# Fitting a nanobody to a DUF1653 protein

This site on a bacterial DUF1653 domain-containing protein mixes acidic and basic side chains with aromatic and aliphatic ones. A binder must cover the nonpolar surface while giving each charge it buries a partner to replace the lost water.

Target sequence: MNCKRTIMQGQKYRHFKGKEYLVLYIAKHSETLEDLVVYQALYGERGIWVRPLEMFIEQVELEGRLVNRFEEL

Starting nanobody: QVQLVESGGGLVQAGASLRLSCAASGSFDDSDVLSVGWYRQAPGKQRELVAAISSLRGRINYADSVKGRFTISRDRAKNMVYLQMNSLKPEDTAVYYCNFKLEYPGGSSESWGQGTQVTVSS

The predicted pose of the binder on its target:
Amino acid sequence: MNCKRTIMQGQKYRHFKGKEYLVLYIAKHSETLEDLVVYQALYGERGIWVRPLEMFIEQVELEGRLVNRFEEL
Amino acid sequence: QVQLVESGGGLVQAGASLRLSCAASGSFDDSDVLSVGWYRQAPGKQRELVAAISSLRGRINYADSVKGRFTISRDRAKNMVYLQMNSLKPEDTAVYYCNFKLEYPGGSSESWGQGTQVTVSS
């Protein structure tokens, strides 16, 4: 599927493993110019993570079904 | 990262059994393992799923062509994944690959072994 999802700073998302995250920023990689999503875990030590936007919005195959890696809350 | 080494392949006659083993090593947390599994690829064909165990709910999935004949299992203490193959058919001839899929909070990875040849003669 080639549907482009909009990811919004300040929105909460649920990863398909069930954990929740807050998107803090959308940034650009200084060398490749690809968009990066900066997000914080809403559990545990509340670590901050970064992924390319394409990876953040993509669907993954889970037990024979396609699901969003991150789903809007 | 995860390194995978398969063993147990060989040449057997139709109707025989083989047990494949996959040894996983390297630096990874078991809690990040999303699935473990076996795939196979025959000459001129695409790689296809044979059997997989999902860590999320422990669900096991088999290709229709192997249901009832193959059994996947995992020994987490030894970091081993097994494929018991019974009632082998010439159609099962392929290179069999072990696969681990990991999902971290900040990324994902997929690892494959080098493969082990299984040849079933009639």

Every structure and outcome here is computed, and none is measured. Numbering is sequential along each chain and follows no antibody scheme. Substitutions are always in the binder, and each design is made from the running best and compared with it.

At the start, the binder's CDR1 loop touches target F16, CDR2 meets target K17, L62 and E63, and CDR3 lies against target H15, F16, K17, Y39, W49, R51 and R69.

## Design 1

The substitutions are E to L at position 103 and P to F at position 105. Binder E103 forms salt bridges with target R51 and R69, hydrogen bonds to H15, packs along H15 to K17 and has a backbone hydrogen bond with K17. Binder P105 rests on target W49, with backbone hydrogen bonds to Y39 and R51.

The pair is predicted to weaken binding greatly, and no reliable pose emerges. Removing an acid from beside two arginines is a plausible cause, though the bulky phenylalanine may contribute.

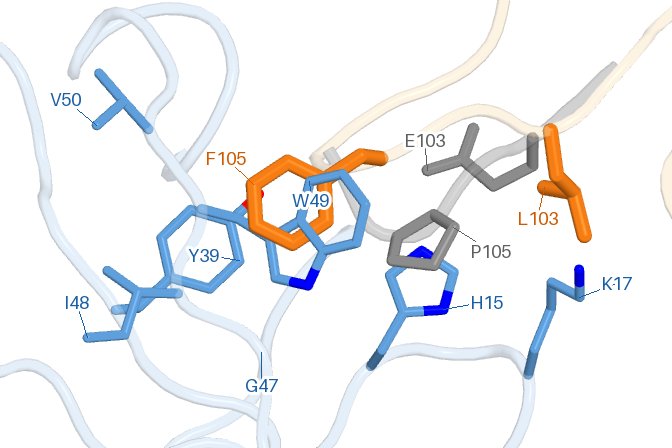
E to L at 103 and P to F at 105, overlaid on the earlier pose near target H15, K17, Y39 and W49, with old side chains gray, new ones orange and target residues blue. Only one of the repeated predictions is pictured each time, with dashes for its possible hydrogen bonds; the text counts only contacts that most of the models share.

## Design 2

CDR2 takes S to G at position 54 and R to E at position 57. The serine packs against and hydrogen bonds to target E63, which the arginine only grazes.

These substitutions are predicted to strengthen binding, and this becomes the running best. Binder G54 scarcely reaches the target, but E57 forms a salt bridge with target R65 and packs against E63 despite their like charges. Binder L56, E57 and R59 gain backbone hydrogen bonds to target E63, and binder D32 gains a salt bridge with target K17. The reversed charge, a resettled loop or both may be responsible.

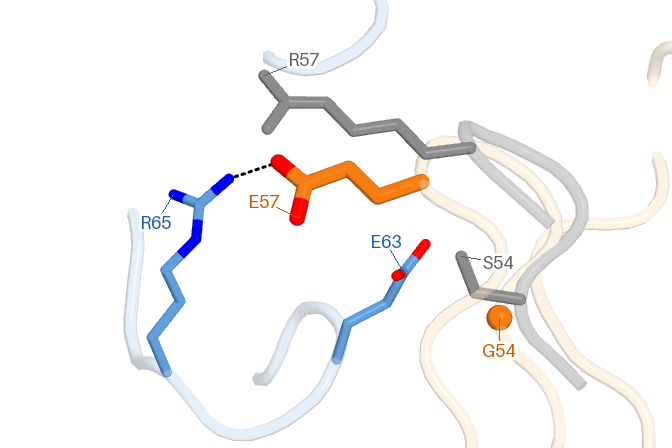
S to G at 54 and R to E at 57, with target E63 and R65.

## Design 3

E to L at position 57 accompanies E to Y at position 103. The first glutamate pairs with target R65, the second with target R51 and R69.

Binding is predicted to weaken sharply, and the binder cannot be placed with confidence. Losing both sets of salt bridges is a likely explanation.

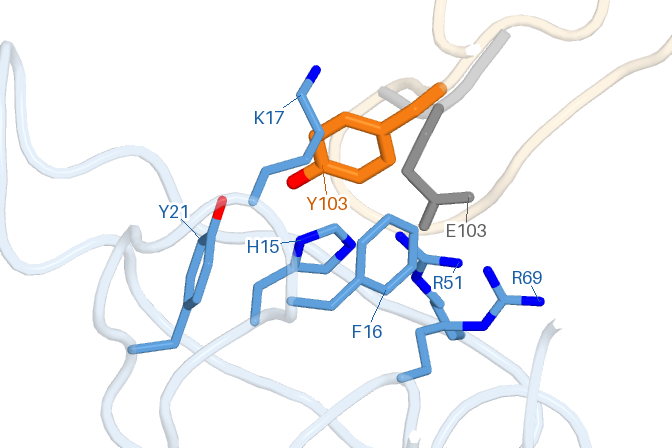
E to Y at 103, overlaid on the earlier pose near target H15, R51 and R69.

## Design 4

CDR3 takes S to R at position 108 and S to G at position 109. Binder S108 only brushes target R51, M55 and R69, while S109 has no lasting contact.

The combination is predicted to strengthen binding and is carried forward. Binder R108 lies against target M55 and forms a salt bridge with E58, although it also nears the positive R69. Binder G109 stays clear of the target, so the arginine's reach probably matters most, though glycine could help the loop bend.

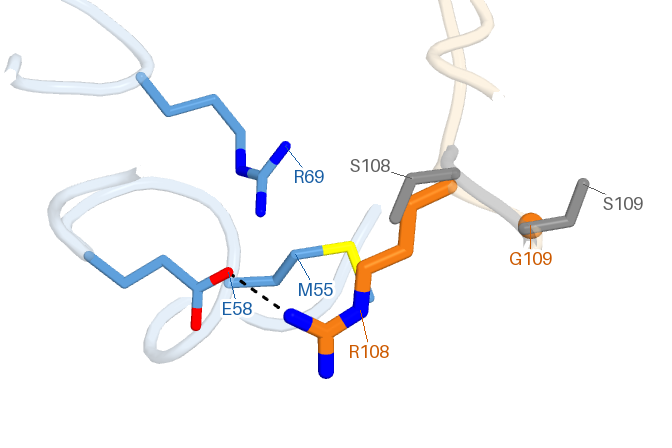
S to R at 108 and S to G at 109, with target M55, E58 and R69.

## Design 5

Here L to I at position 56 joins N to L at position 61. Binder L56 sits against target F16, K17 and L62, with a backbone hydrogen bond to E63. Binder N61 has no persistent contact.

Predicted binding is essentially unchanged, so design 4 remains the running best. Isoleucine keeps the old contacts except target F16, and packing against target E63 passes from binder E57 to L61. Small gains and losses may cancel.

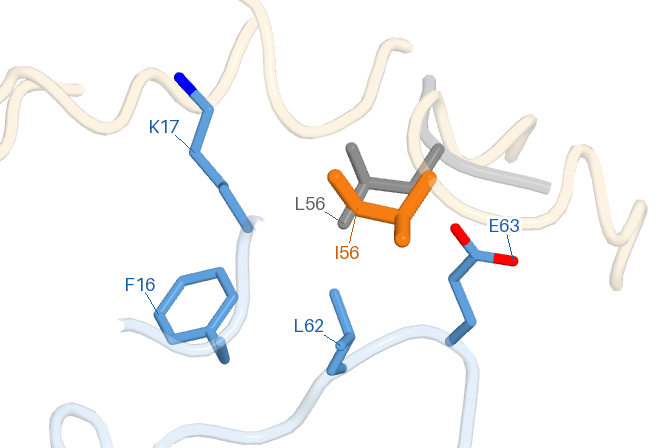
L to I at 56, with target F16, K17, L62 and E63.

## Design 6

This design has D to T at position 32 and L to N at position 56. The aspartate pairs with target K17, and the leucine covers target F16, K17 and L62.

The substitutions are predicted to weaken binding severely, leaving no dependable pose. The cost could come from the missing salt bridge, a polar amide on a largely nonpolar patch, or both.

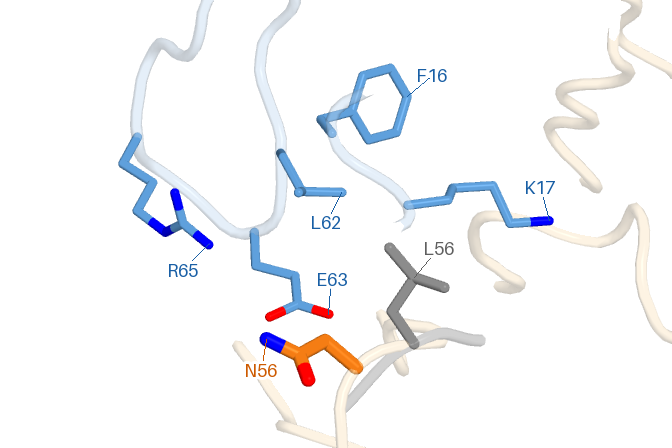
L to N at 56, with target F16, K17, L62 and E63.

## Design 7

E to G at position 57 comes with G to S at position 107. The glutamate lies against target E63, and the glycine skims target R51 and M55.

Together they are predicted to weaken binding. Binder G57 keeps the backbone hydrogen bond to target E63 but loses the packing, while binder S107 hardly reaches target R51. A looser CDR2 may explain the result.

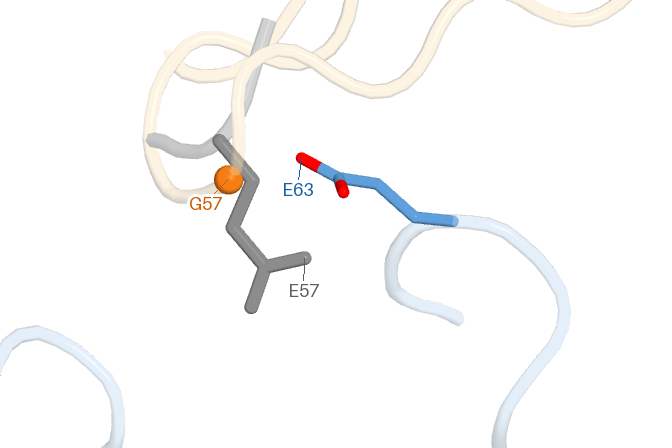
E to G at 57, beside target E63.

## Design 8

Two arginines change: R to K at position 59 and R to Y at position 108. The first has packing and a backbone hydrogen bond with target E63, and the second engages target M55 and E58.

Weaker binding is predicted. Lysine preserves both contacts, whereas tyrosine gives up target M55 and E58 and merely grazes R51 and R69. That makes position 108 the likelier cause.

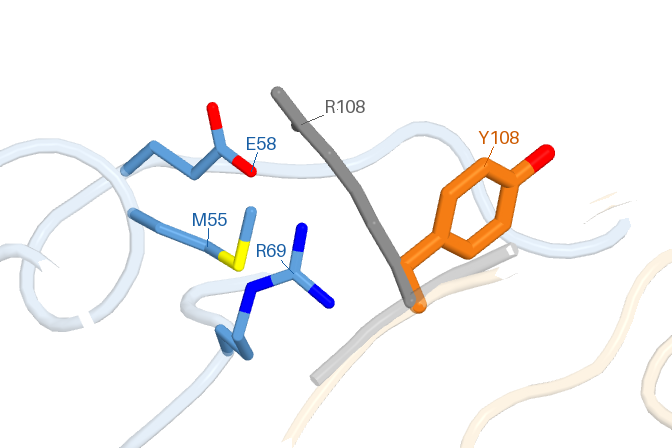
R to Y at 108, with target M55, E58 and R69.

## Design 9

The substitutions are G to Y at position 58 and E to H at position 103. The glycine lightly touches target E63, and the glutamate bridges target R51 and R69.

The pair is predicted to weaken binding greatly, and the pose is uncertain. Histidine lacks the negative charge those arginines probably need, and tyrosine may also distort CDR2.

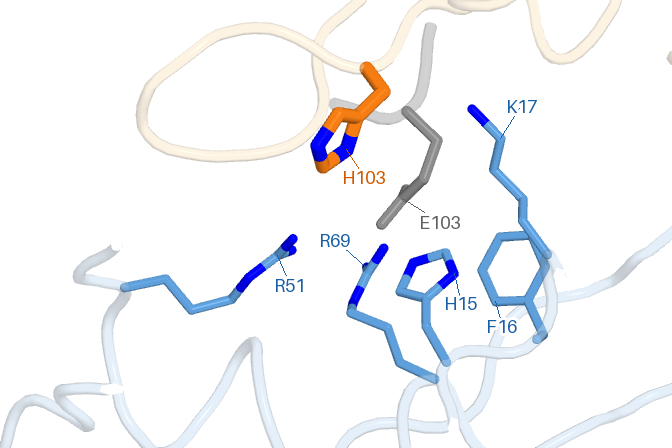
E to H at 103, overlaid on the earlier pose near target H15, R51 and R69.

## Design 10

G to L at position 58 is combined with G to K at position 106. Binder G58 brushes target E63, and binder G106 skims target Y39, W49, V50 and R51.

Binding is predicted to weaken sharply, with no trustworthy pose. Such faint contacts do not explain the loss. One or both positions may need glycine's small size or unusual backbone angles.

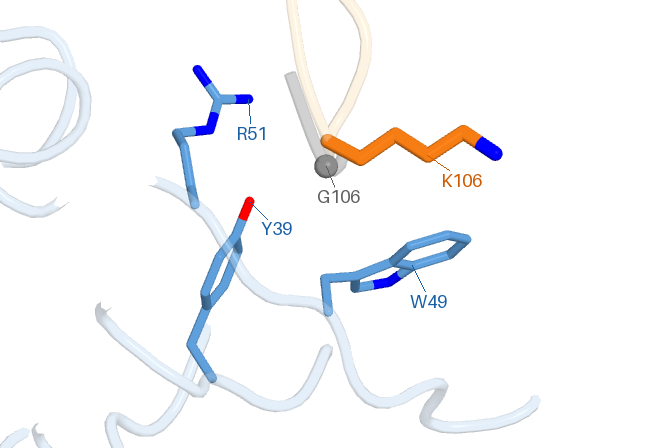
G to K at 106, with target Y39, W49 and R51.

## Design 11

This design carries E to R at position 57 and R to A at position 108. Binder E57 rests against target E63, while binder R108 contacts target M55 and E58.

The changes are predicted to weaken binding. Binder R57 keeps the contacts with target E63 but brings positive charge near R65. Alanine loses the salt bridge to target E58 and most contact with M55. Either effect could account for the loss.

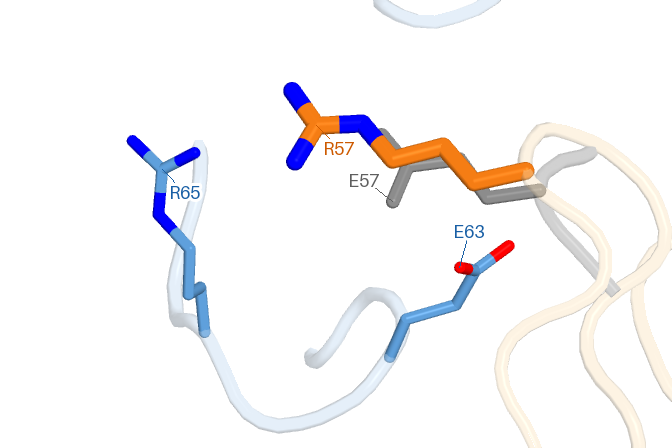
E to R at 57, with target E63 and R65.

## Design 12

D to R at position 32 accompanies E to P at position 103. The aspartate pairs with target K17, the glutamate with target R51 and R69.

Far weaker binding is predicted, and no reliable pose is found. Arginine may repel the target lysine, while proline removes a charge and could bend CDR3 out of shape.

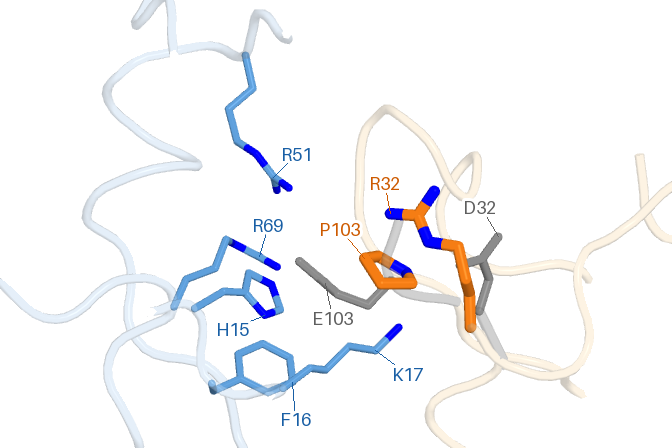
D to R at 32 and E to P at 103, overlaid on the earlier pose near target K17, R51 and R69.

## Design 13

Two leucines change: L to I at position 34 and L to G at position 56. Both touch target F16 and L62, and the second also contacts K17 and E63.

This is predicted to weaken binding. Binder I34 keeps its partners and adds target K17, but binder G56 makes no sustained contact. Binder E57 also loses its packing with target E63, and binder R59 its backbone hydrogen bond. The side chain at 56 probably helps seat the whole loop.

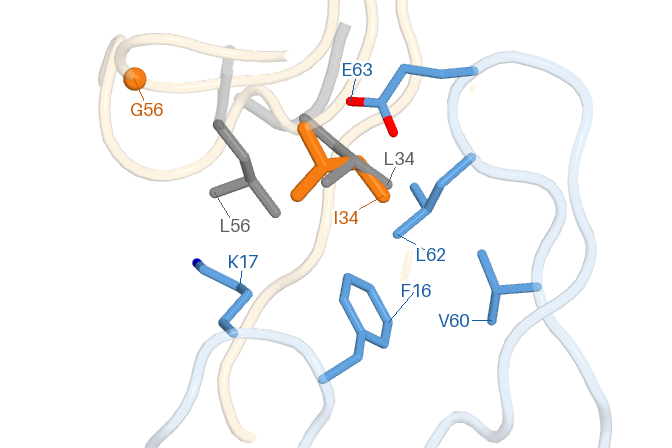
L to I at 34 and L to G at 56, with target F16, K17, L62 and E63.

## Design 14

Here D to T at position 32 joins E to D at position 103. The original acids form salt bridges with target K17 and with target R51 and R69, respectively.

The pair is predicted to weaken binding severely, and the binder cannot be confidently placed. Aspartate keeps the charge but is one carbon shorter, so reach may matter, although position 32 also loses its charge.

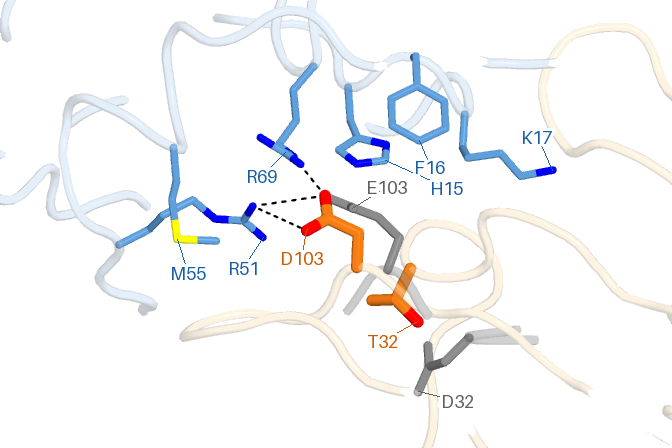
D to T at 32 and E to D at 103, with target H15, K17, R51 and R69.

## Design 15

D to Y at position 32 now accompanies E to D at position 103, again replacing the partners of target K17, R51 and R69.

Binding is predicted to weaken greatly, without a dependable pose. Tyrosine does not rescue the combination, and the two positions' effects remain entangled.

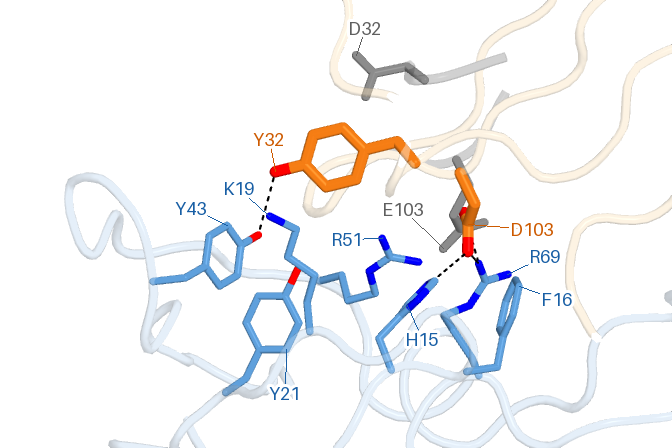
D to Y at 32 and E to D at 103, with target H15, F16, R51 and R69.

## Design 16

E to D at position 103 is paired with R to N at position 108. The glutamate engages target R51 and R69, and the arginine target M55 and E58.

These substitutions are predicted to weaken binding sharply, and the pose is unresolved. Binder D32 is intact here, which casts more suspicion on the aspartate at 103, though losing the arginine probably costs something too.

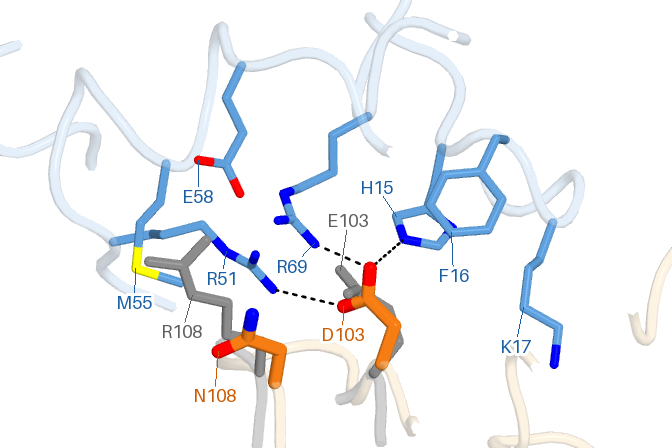
E to D at 103 and R to N at 108, with target R51, M55, E58 and R69.

## Design 17

The substitutions are L to Y at position 34 and L to I at position 56. Both leucines lie against target F16 and L62, and the second also meets K17 and E63.

The combination is predicted to strengthen binding and becomes the running best. Binder Y34 packs against target F16 and V60. Binder I56 retains target K17, L62 and E63, while binder E57 loses its packing on E63. Isoleucine brought no evident gain in design 5, so the broad aromatic ring is the likelier contributor, though it is not tested alone.

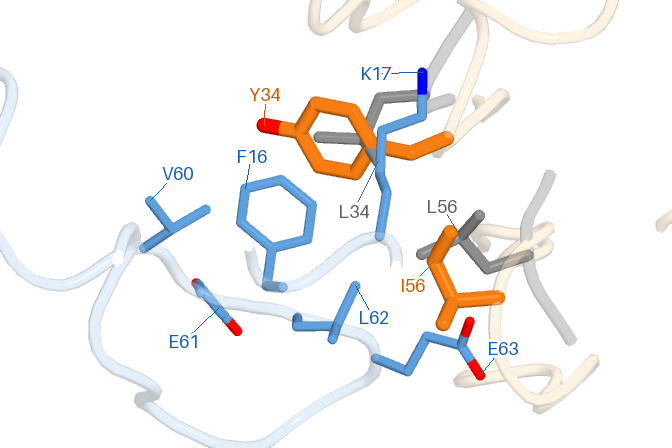
L to Y at 34 and L to I at 56, with target F16, K17, V60 and L62.

## Design 18

CDR3 takes E to D at position 103 and P to E at position 105. The glutamate contacts target H15, F16, K17, R51 and R69, and the proline target Y39 and W49.

Binding is predicted to weaken greatly. Binder D103 keeps the salt bridges and hydrogen bonds but no longer packs against target K17 or R69. Binder E105 adds packing and a hydrogen bond with target Y43, and binder S55 loses a backbone hydrogen bond to target E63. These modest shifts do not fully explain so large a loss. Poorer geometry at 103 or the absence of proline's rigidity may contribute.

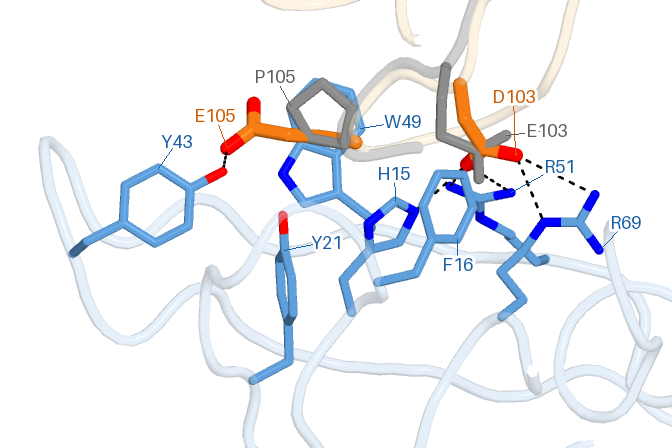
E to D at 103 and P to E at 105, with target Y43, W49, R51 and R69.

## Design 19

N to A at position 61 comes with E to S at position 103. The asparagine grazes target E63 and G64, while the glutamate lies along target H15 to K17 and bridges R51 and R69.

The pair is predicted to weaken binding severely. Serine keeps only the hydrogen bonds with target H15 and K17. Binder D32, Y34 and S55 also lose their links to target K17, V60 and E63, respectively. New contacts from binder A61 to target E63 and binder Y39 to target E61 apparently cannot compensate. The missing carboxylate at 103 is the most plausible cause.

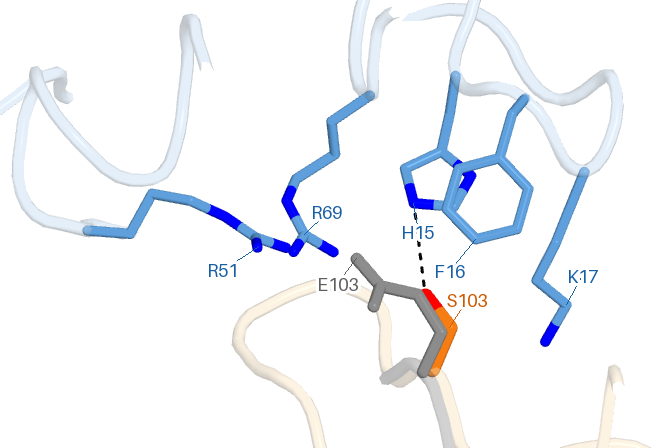
E to S at 103, with target H15, F16, K17, R51 and R69.

## What this target wants

Design 17 is the overall best and is predicted to bind far more strongly than the start, with a confidently modelled interface. It carries L to Y at position 34, S to G at 54, L to I at 56, R to E at 57, S to R at 108 and S to G at 109.

Final sequence: QVQLVESGGGLVQAGASLRLSCAASGSFDDSDVYSVGWYRQAPGKQRELVAAIGSIEGRINYADSVKGRFTISRDRAKNMVYLQMNSLKPEDTAVYYCNFKLEYPGGRGESWGQGTQVTVSS

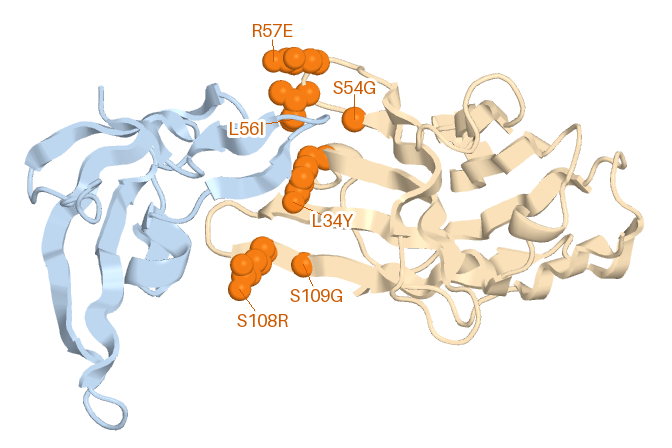
The final complex, with the target pale blue, the binder pale orange and side chains that differ from the start as orange spheres.

The predictions most consistently favor glutamate at binder position 103, facing target H15, R51 and R69. Every design that replaces it, even with aspartate, fares far worse, although each also has a second substitution. Around it, they favor complementary charges: aspartate at 32 for target K17, arginine at 108 for target E58 and the neighboring M55, and glutamate at 57 near target R65, though that salt bridge appears in only some models.

For the patch formed by target F16, V60 and L62, the predictions favor tyrosine at 34 and leucine or isoleucine at 56. They also favor preserving the backbone hydrogen bonds from binder residues 55 to 59 to target E63, and from binder Y104 and P105 to target R51 and Y39, with the proline against target W49.

With the caution that paired substitutions require, the predictions argue against shortening or neutralizing 103, placing glycine or a polar residue at 56, removing the arginine at 108, and putting bulky side chains in place of the glycines at 58 and 106.